The starting design was a 74-residue minibinder that laid its second helix across a largely helical site on a DUF4254 domain-containing protein from Nocardia, with its third helix alongside.

Target: MATAYAGDNDTIGALPSVSVLLRAFRSSDAPPGDHPVLEAARQLVRCHELRLHAYRDAHAPQVTSARVASCSQTVDGIDRERAVLAERIDIWVADNIAHRAGASLHTETLGAVIDRMAGKWVAAQHAIGLGAATPPLEDVAGSALTGEAHLHWVRLAELADGYQDLIIDIAEHRRRLPVF

Starting design: MTRQEEFMKRFKERFPDYPDLVKIVRLLLWLVGDDEEEFKKLAKALKKAAKKLKDKGSPDFIWLIQELDKIIND

The predicted pose of the binder on its target:
Amino acid sequence: MATAYAGDNDTIGALPSVSVLLRAFRSSDAPPGDHPVLEAARQLVRCHELRLHAYRDAHAPQVTSARVASCSQTVDGIDRERAVLAERIDIWVADNIAHRAGASLHTETLGAVIDRMAGKWVAAQHAIGLGAATPPLEDVAGSALTGEAHLHWVRLAELADGYQDLIIDIAEHRRRLPVF
Amino acid sequence: MTRQEEFMKRFKERFPDYPDLVKIVRLLLWLVGDDEEEFKKLAKALKKAAKKLKDKGSPDFIWLIQELDKIIND
């Protein structure tokens, strides 16, 4: 009897796999009815992209106080939106992930974990020097393996490993997430 | 076990002295997921990178080039 083919590696327990999460970071196009955690994750990436643009604008060679103040207001608005998105993830976790009293408590909420990953994804993309377009995998691989962006990609890989280990531990009842 | 999972397992076994490279390859395979066309593109990029490294004549790098050629030419 053939083993079932794993087109179903999309989740571990109820949570998106790290592969699905990372692919969601790459794509602006969400399927209808996509996983709520992935929907929020895509929006977090967009927030970090806009935040980076505002940061660069505030540090442009031409410096005006009005421009810096406008960028600061933009960053404040983006940070409030990131908090809303992270909270949306955490509410979903509270509603859909069973608590196991005997499991070790992880120190961060899932929303905070995914927000940090989205930020590092954007930092790694910026280090490639490509514009707003999603870079082809060939350019990502070249940058990660032999380019000056290598350290950024190593840091993202460490976060991705941590996320994968976390969701496996949650699914196997070894860890549980804080919910605020 | 998928082709990507088998490749990753053997890559990790063959390159214990390159932990950052192992981490990056694992990340890149996660970005590929189940997409066979992207897997071939990754294999081409890895082959290009492997040919630039000073250790390209070692048995482990020769194995790597051969495995990547299998993926590319499938």
């Amino acid at each position: 009897m053939a083993t079932a083919y794993a087109g179903d590696n999309d989740t571990i327990g109820a949570l998106p796999s790290v592969s699905v999460l990372l692919r969601a970071f790459r794509s602006s196009d969400a399927p209808p009815g996509d996983h709520p955690v992935l929907e929020a994750a895509r929006q977090l990436v967009r927030c970090h992209e806009l935040r980076l643009h505002a940061y660069r604008d505030a540090h442009a060679p031409q410096v005006t106080s009005a421009r810096v103040a406008s960028c600061s207001q933009t960053v404040d608005g983006i940070d409030r939106e990131r908090a809303v998105l992270a909270e949306r993830i955490d509410i979903w976790v509270a509603d859909n992930i069973a608590h196991r009293a005997g499991a070790s408590l992880h120190t961060e909420t899932l929303g905070a974990v995914i927000d940090r990953m989205a930020g590092k994804w954007v930092a790694a993309q910026h280090a490639i020097g490509l514009g707003a377009a999603t870079p082809p995998l060939e350019d990502v691989a070249g940058s990660a393996l032999t380019g000056e962006a290598h350290l950024h990609w190593v840091r993202l890989a460490e976060l991705a490993d941590g996320y994968q280990d976390l969701i496996i531990d949650i699914a196997e009842h070894r860890r549980r997430l804080p919910v605020f | 076990m998928t082709r990507q999972e088998e490749f990753m397992k053997r890559f990790k076994e063959r390159f214990p002295d390159y932990p950052d490279l192992v981490k990056i390859v694992r990340l890149l395979l996660w970005l590929v997921g189940d997409d066979e066309e992207e897997f071939k593109k990754l294999a081409k990029a890895l082959k290009k990178a492997a040919k630039k490294l000073k250790d390209k004549g070692s048995p482990d790098f020769i194995w790597l080039i051969q495995e990547l050629d299998k993926i590319i030419n499938d």

The binder's Ile24, Leu27, Leu28, Trp30 and Leu31 formed a hydrophobic face. Around it, binder Lys23 and Arg26 paired with target Glu158 and Asp161, and binder Glu38 with target Arg23 and Arg26. All structures and binding effects here were computed, and none was measured. Below, residues belong to the binder unless assigned to the target.

## Trial 1

K23H+R26Y+L31F+G33W replaced both basic salt-bridge partners, a leucine against target Leu22, Arg26 and Trp121, and a loop glycine near target Ser19. Predicted affinity fell sharply. Phe31 kept similar neighbours and Trp33 reached target Ser19, but both bridges vanished, plausibly leaving the target's acidic edge uncompensated.

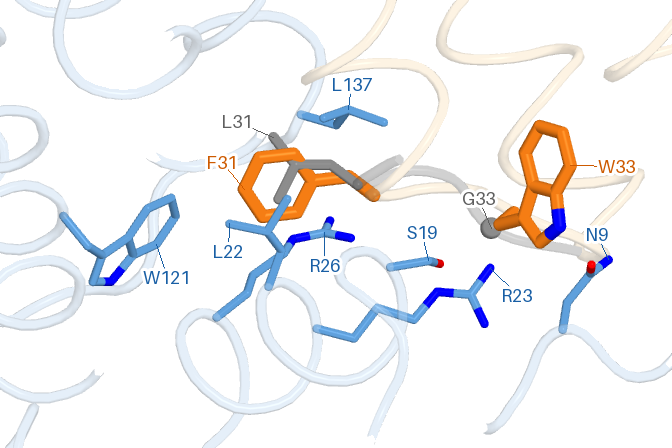
L31F and G33W near target Ser19, Leu22 and Trp121, with old side chains gray, new ones orange and target residues blue. The close-ups each come from a single predicted structure, whose polar contacts are dashed; the description keeps to bonds found in a majority of the models.

## Trial 2

E5R+D20Y+I24H+L31F changed the peripheral Glu5, Asp20 against target Val154, Ile24 against target Ala144, Leu145, His150 and Val154, and Leu31 again. The result was a steep fall in predicted affinity. The binder shifted, and His24 moved toward target Ser143 and Trp153. A polar ring probably suited this hydrophobic patch poorly, though Phe31 was also suspect.

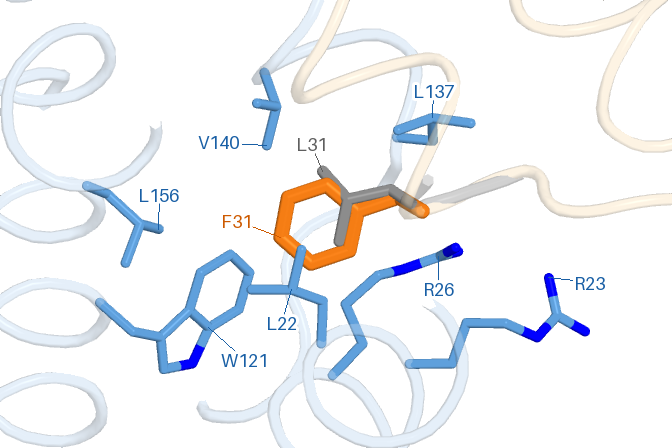
L31F among target Leu22, Arg26 and Trp121.

## Trial 3

In L21Y+L31M+K41E, Leu21 had only grazed target Leu145, Leu31 lay against target Leu22 and Trp121, and Lys41 touched target Glu138. Predicted affinity rose, and this became the parent sequence. Tyr21 covered target Leu145 and His150, Met31 additionally reached target Trp153, and Glu41 touched target Leu137. Lys48 also gained a bridge to target Glu138. Fuller packing may have helped, but no mutation was isolated.

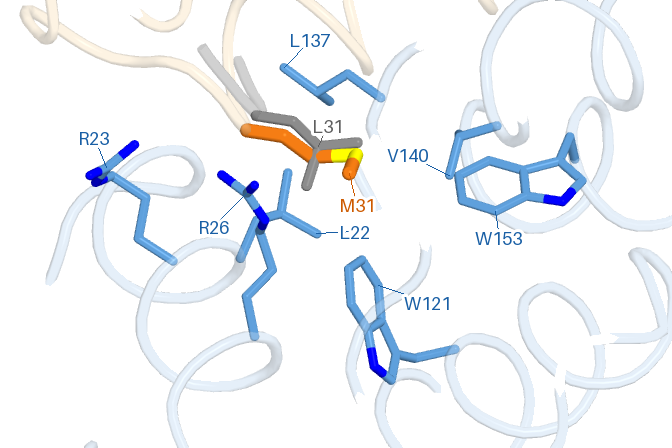
L31M among target Leu22, Trp121 and Trp153.

## Trial 4

Y21K+K23E+R26K+V32N altered the new tyrosine, both basic bridging residues, and Val32, whose backbone hydrogen-bonded to target Arg23. Predicted affinity dropped far below the parent's. Lys26 preserved its bridge, but Lys21 lost target His150 and Glu23 sat close to target Asp161. Repulsion between those carboxylates likely contributed.

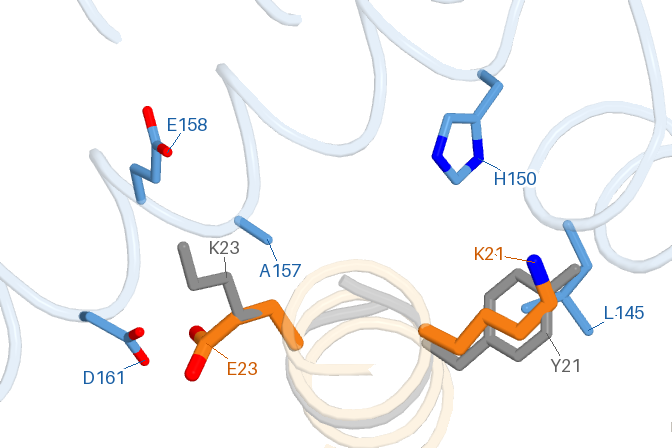
K23E and Y21K with target Leu145, His150, Glu158 and Asp161.

## Trial 5

D20N+I24V+D34G+A45G changed Asp20 beside target Val154, Ile24 in its hydrophobic patch, Asp34 in a loop without lasting target contact, and Ala45 against target Glu138. Predicted affinity rose, making this the new parent sequence. Asn20 and Val24 retained their neighbours, while Leu42 and Leu46 gained target Ala141. The smaller Gly45 perhaps let the third helix settle closer.

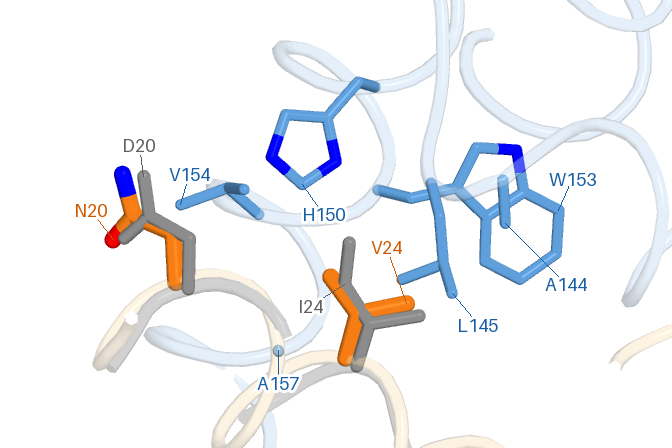
I24V and D20N beside target Ala144, Leu145, Trp153 and Val154.

## Trial 6

Y21M+V24G+M31F replaced three residues that together covered target Leu145, His150, Trp153 and Leu22. A large fall in predicted affinity followed. Met21 lost target His150, and Gly24 merely brushed target Ala144, probably leaving a cavity. Phe31 kept its packing partners, though every design carrying it fared badly.

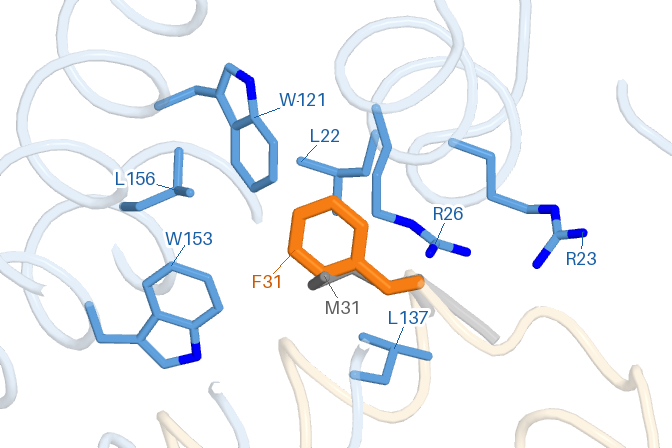
M31F among target Leu22, Trp121 and Trp153.

## Trial 7

M31L+E41K+L53I restored two starting residues, replacing Met31 in its pocket and Glu41 near target Glu138, and changed Leu53 against target Thr146. Predicted affinity held about level, and the parent stayed. Leu31 lost target Trp153 but touched Leu137, Ile53 loosened, and Glu38 lost its bridges. Those lost contacts seemed dispensable.

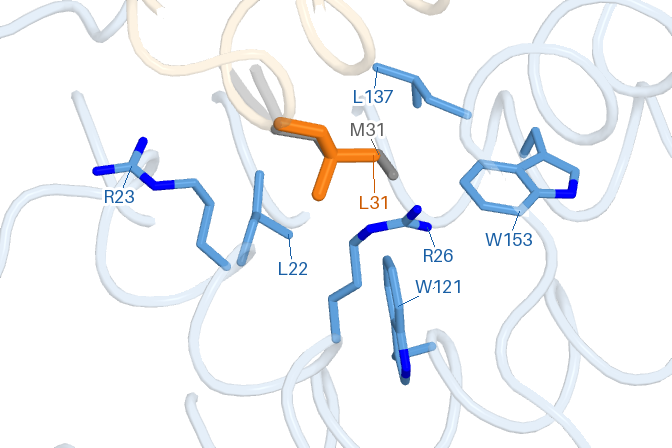
M31L with target Leu22, Trp121, Leu137 and Trp153.

## Trial 8

M31L+E41K+K54E combined the same reversions with a charge reversal at Lys54, which had no persistent target contact. Again, predicted affinity hardly moved. Leu31 sat as in the previous trial, and Glu54 found no partner. Tolerance of both reversions pointed indirectly to Tyr21 as the useful mutation in trial 3.

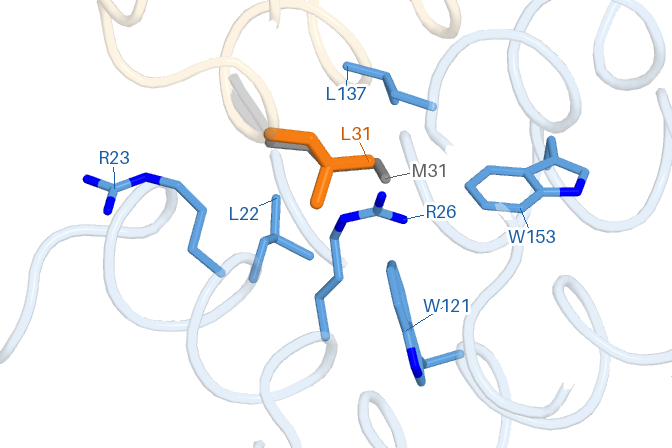
M31L beside target Leu22, Trp121 and Leu137.

## Trial 9

R26M+L27T+V32F+D35L changed Arg26, paired with target Asp161; Leu27, against target Leu22, Trp153, Leu156 and Ala157; Val32, bonded to target Arg23; and Asp35, near that arginine. Predicted affinity fell heavily. Phe32 found target Leu137 and Val140, but Thr27 lost target Leu22 and Trp153, and the bridges from positions 23 and 26 disappeared. Threonine was probably too short and polar for this central position.

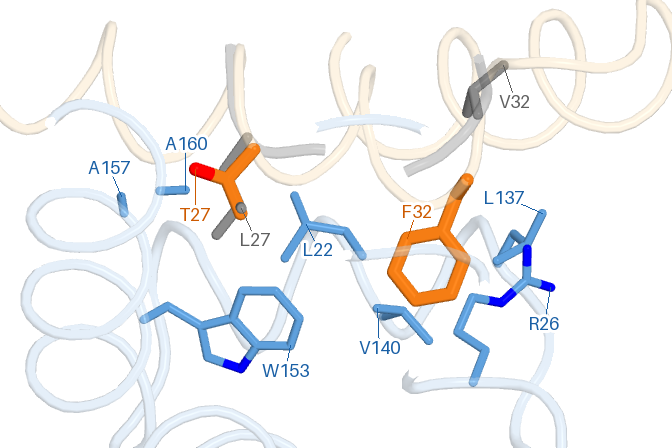
L27T and V32F with target Leu22, Leu137, Val140 and Trp153.

## Trial 10

R10K+R26Q+M31L+E41Q involved Arg10, away from the interface, Arg26 opposite target Asp161, Met31 in its pocket, and the lightly engaged Glu41. Predicted affinity was essentially unchanged. Leu31 kept the backbone hydrogen bonds, whereas Gln26 made no lasting contact. The bridge to target Asp161 thus looked optional, shifting suspicion in trial 1 toward the other mutations.

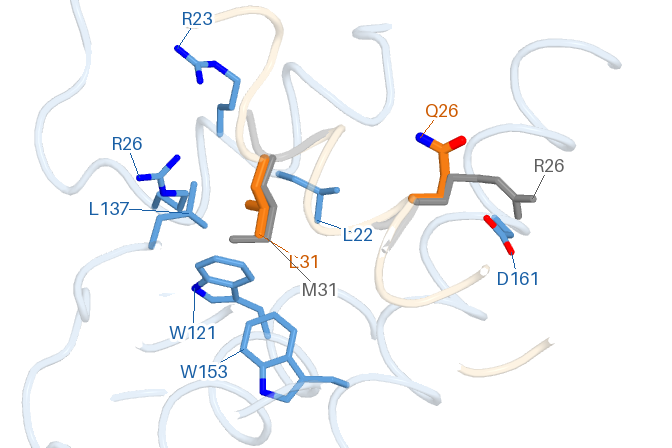
M31L and R26Q with target Leu22, Trp121 and Asp161.

## Trial 11

Y21F+K23D+W30V removed the hydroxyl of Tyr21, which lay against target Leu145 and His150, reversed the charge facing target Glu158, and shrank Trp30, which spanned target Val18, Ser19, Leu22, Ala160, Asp161 and Gln164. Predicted affinity fell a long way. Val30 reached only target Val18 and Ser19, Asp23 formed no bridge, and Phe21 lost target His150. Each loss could have contributed, with the uncovered tryptophan site the most conspicuous.

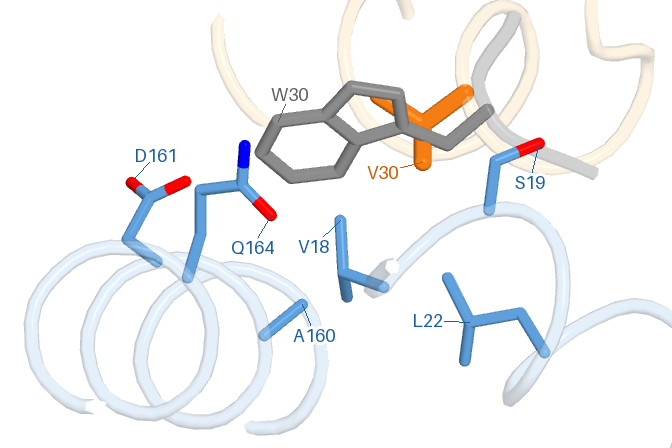
W30V with target Val18, Ser19, Leu22, Ala160, Asp161 and Gln164.

## Trial 12

L28V+M31Q+K44N+G45S changed Leu28 against target Ala141, Met31 in its pocket, and two residues near target Glu138. There was a large drop in predicted affinity. Val28 kept its contact, Asn44 disengaged, and Ser45 hydrogen-bonded to the target backbone. Gln31 hydrogen-bonded to target Arg26 but lost target Trp121 and Trp153. The new polar bonds apparently could not repay the lost packing.

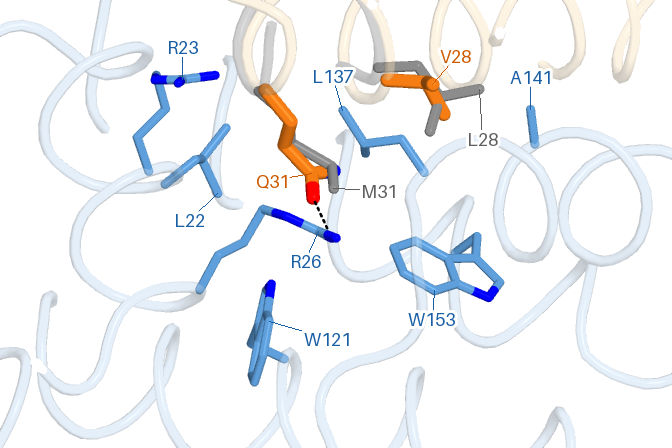
M31Q and L28V with target Arg26, Trp121, Ala141 and Trp153.

## Trial 13

D35I+E38L+E41D+K44Q replaced Asp35 near target Arg23, Glu38 bridging target Arg23 and Arg26, and two neighbours of target Glu138. Predicted affinity stayed about the same. Leu38 only brushed target Leu137, and Gln44 kept target Glu138. The lost bridges may have been worth little because water competes for such charges.

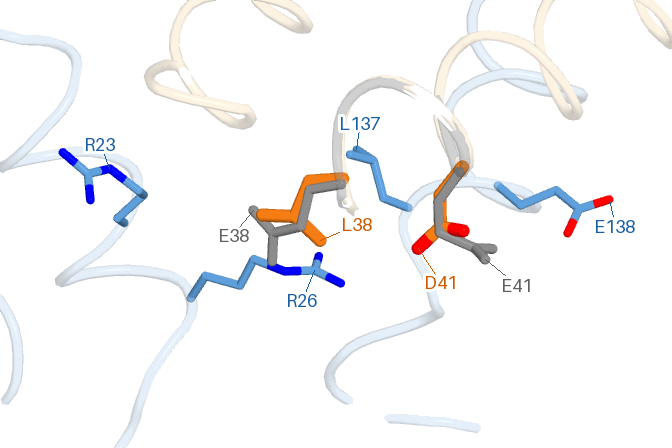
E38L and E41D near target Arg23, Arg26, Leu137 and Glu138.

## Trial 14

L28K+E38A+E41D changed Leu28 against target Ala141, the bridging Glu38, and Glu41 near target Glu138. Predicted affinity fell markedly. Lys28 hydrogen-bonded to the backbone of target Val140 and lay against target Ala144 and Trp153. Since Asp41 and loss of the Glu38 bridges had been tolerated, a charge in these hydrophobic surroundings was the likeliest cause.

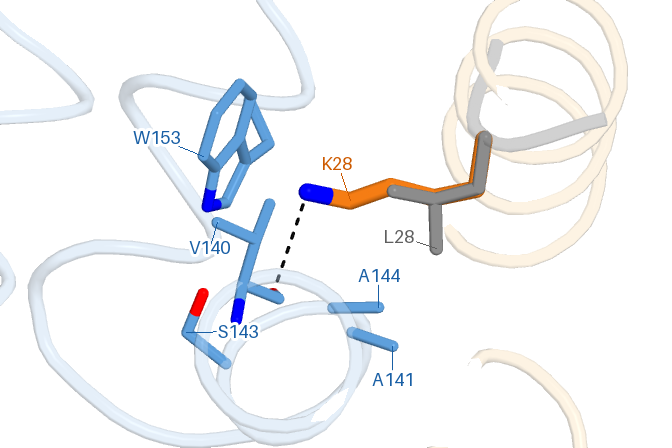
L28K among target Val140, Ala141, Ala144 and Trp153.

## Trial 15

R26L+D35Y+K48E replaced the partners of target Asp161 and Glu138, along with Asp35 near target Arg23. Predicted affinity fell, though less steeply than in earlier losses. Tyr35 rested against target Arg23, but Leu26 and Glu48 disengaged, and packing thinned at Tyr21, Trp30 and Leu42. Given trial 10, the charge reversal near target Glu138 seemed a likelier cause than the lost Arg26 bridge.

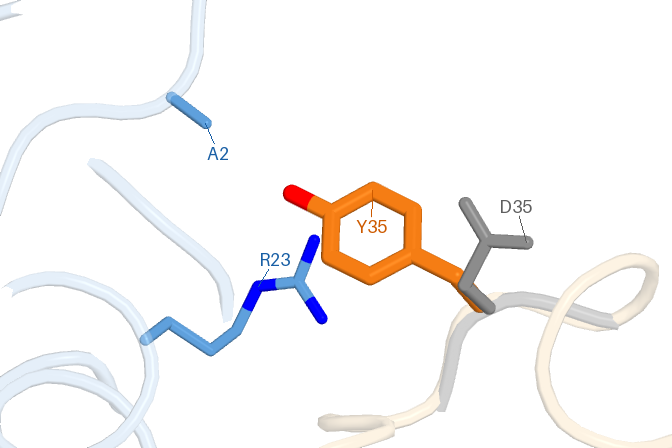
D35Y with target Ala2 and Arg23.

## Trial 16

N20D+E38L+L53I changed Asn20 against target Val154, the bridging Glu38, and Leu53 against target Thr146. Predicted affinity showed little change. Leu38 contacted target Leu137, Ile53 kept its neighbour, and Asp20 sat near the like-charged target Glu158 without evident cost. Asn20 therefore probably did not explain the gain in trial 5.

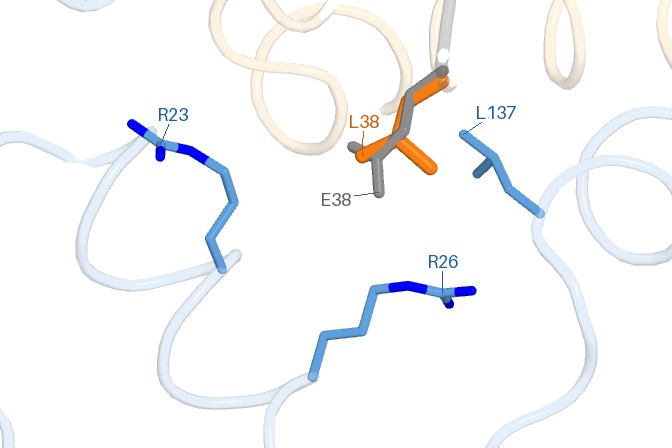
E38L with target Arg23, Arg26 and Leu137.

## What the target wants

The best design came from trial 5 and carried D20N+L21Y+I24V+L31M+D34G+K41E+A45G, with higher predicted affinity than the start and a confidently modelled interface.

Final design: MTRQEEFMKRFKERFPDYPNYVKVVRLLLWMVGGDEEEFKELAKGLKKAAKKLKDKGSPDFIWLIQELDKIIND

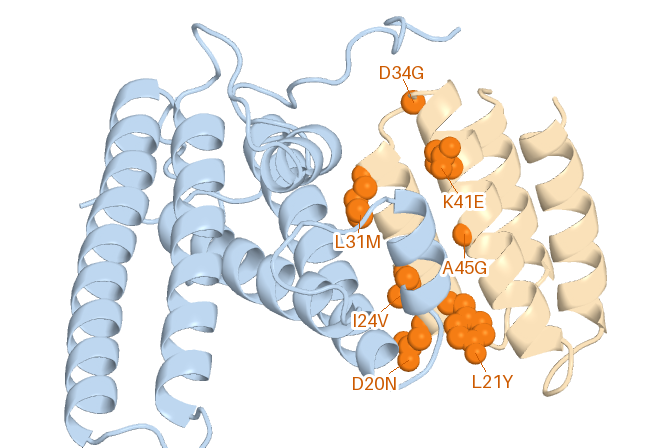
The final complex, with the target pale blue, the binder pale orange and side chains differing from the start as orange spheres.

Because mutations came in groups, individual preferences remain inferences. The predictions favor a continuous hydrophobic face on the second helix: Tyr21 over target Leu145 and His150, valine or isoleucine at 24, leucines at 27 and 28, Trp30 spanning target Val18 to Gln164 across the site, and methionine or leucine at 31 against target Leu22 and Trp121. They also favor Lys23 facing target Glu158 and, more tentatively, Gly45 and Lys48 near target Glu138. Positions 38, 41 and 53 tolerated substitution, and Arg26 could give way to glutamine.

The predictions disfavor polar or charged side chains within the hydrophobic face, truncation at 24 or 30, acids at 23, and possibly phenylalanine at 31. Extra hydrogen bonds did not rescue designs that disturbed this face.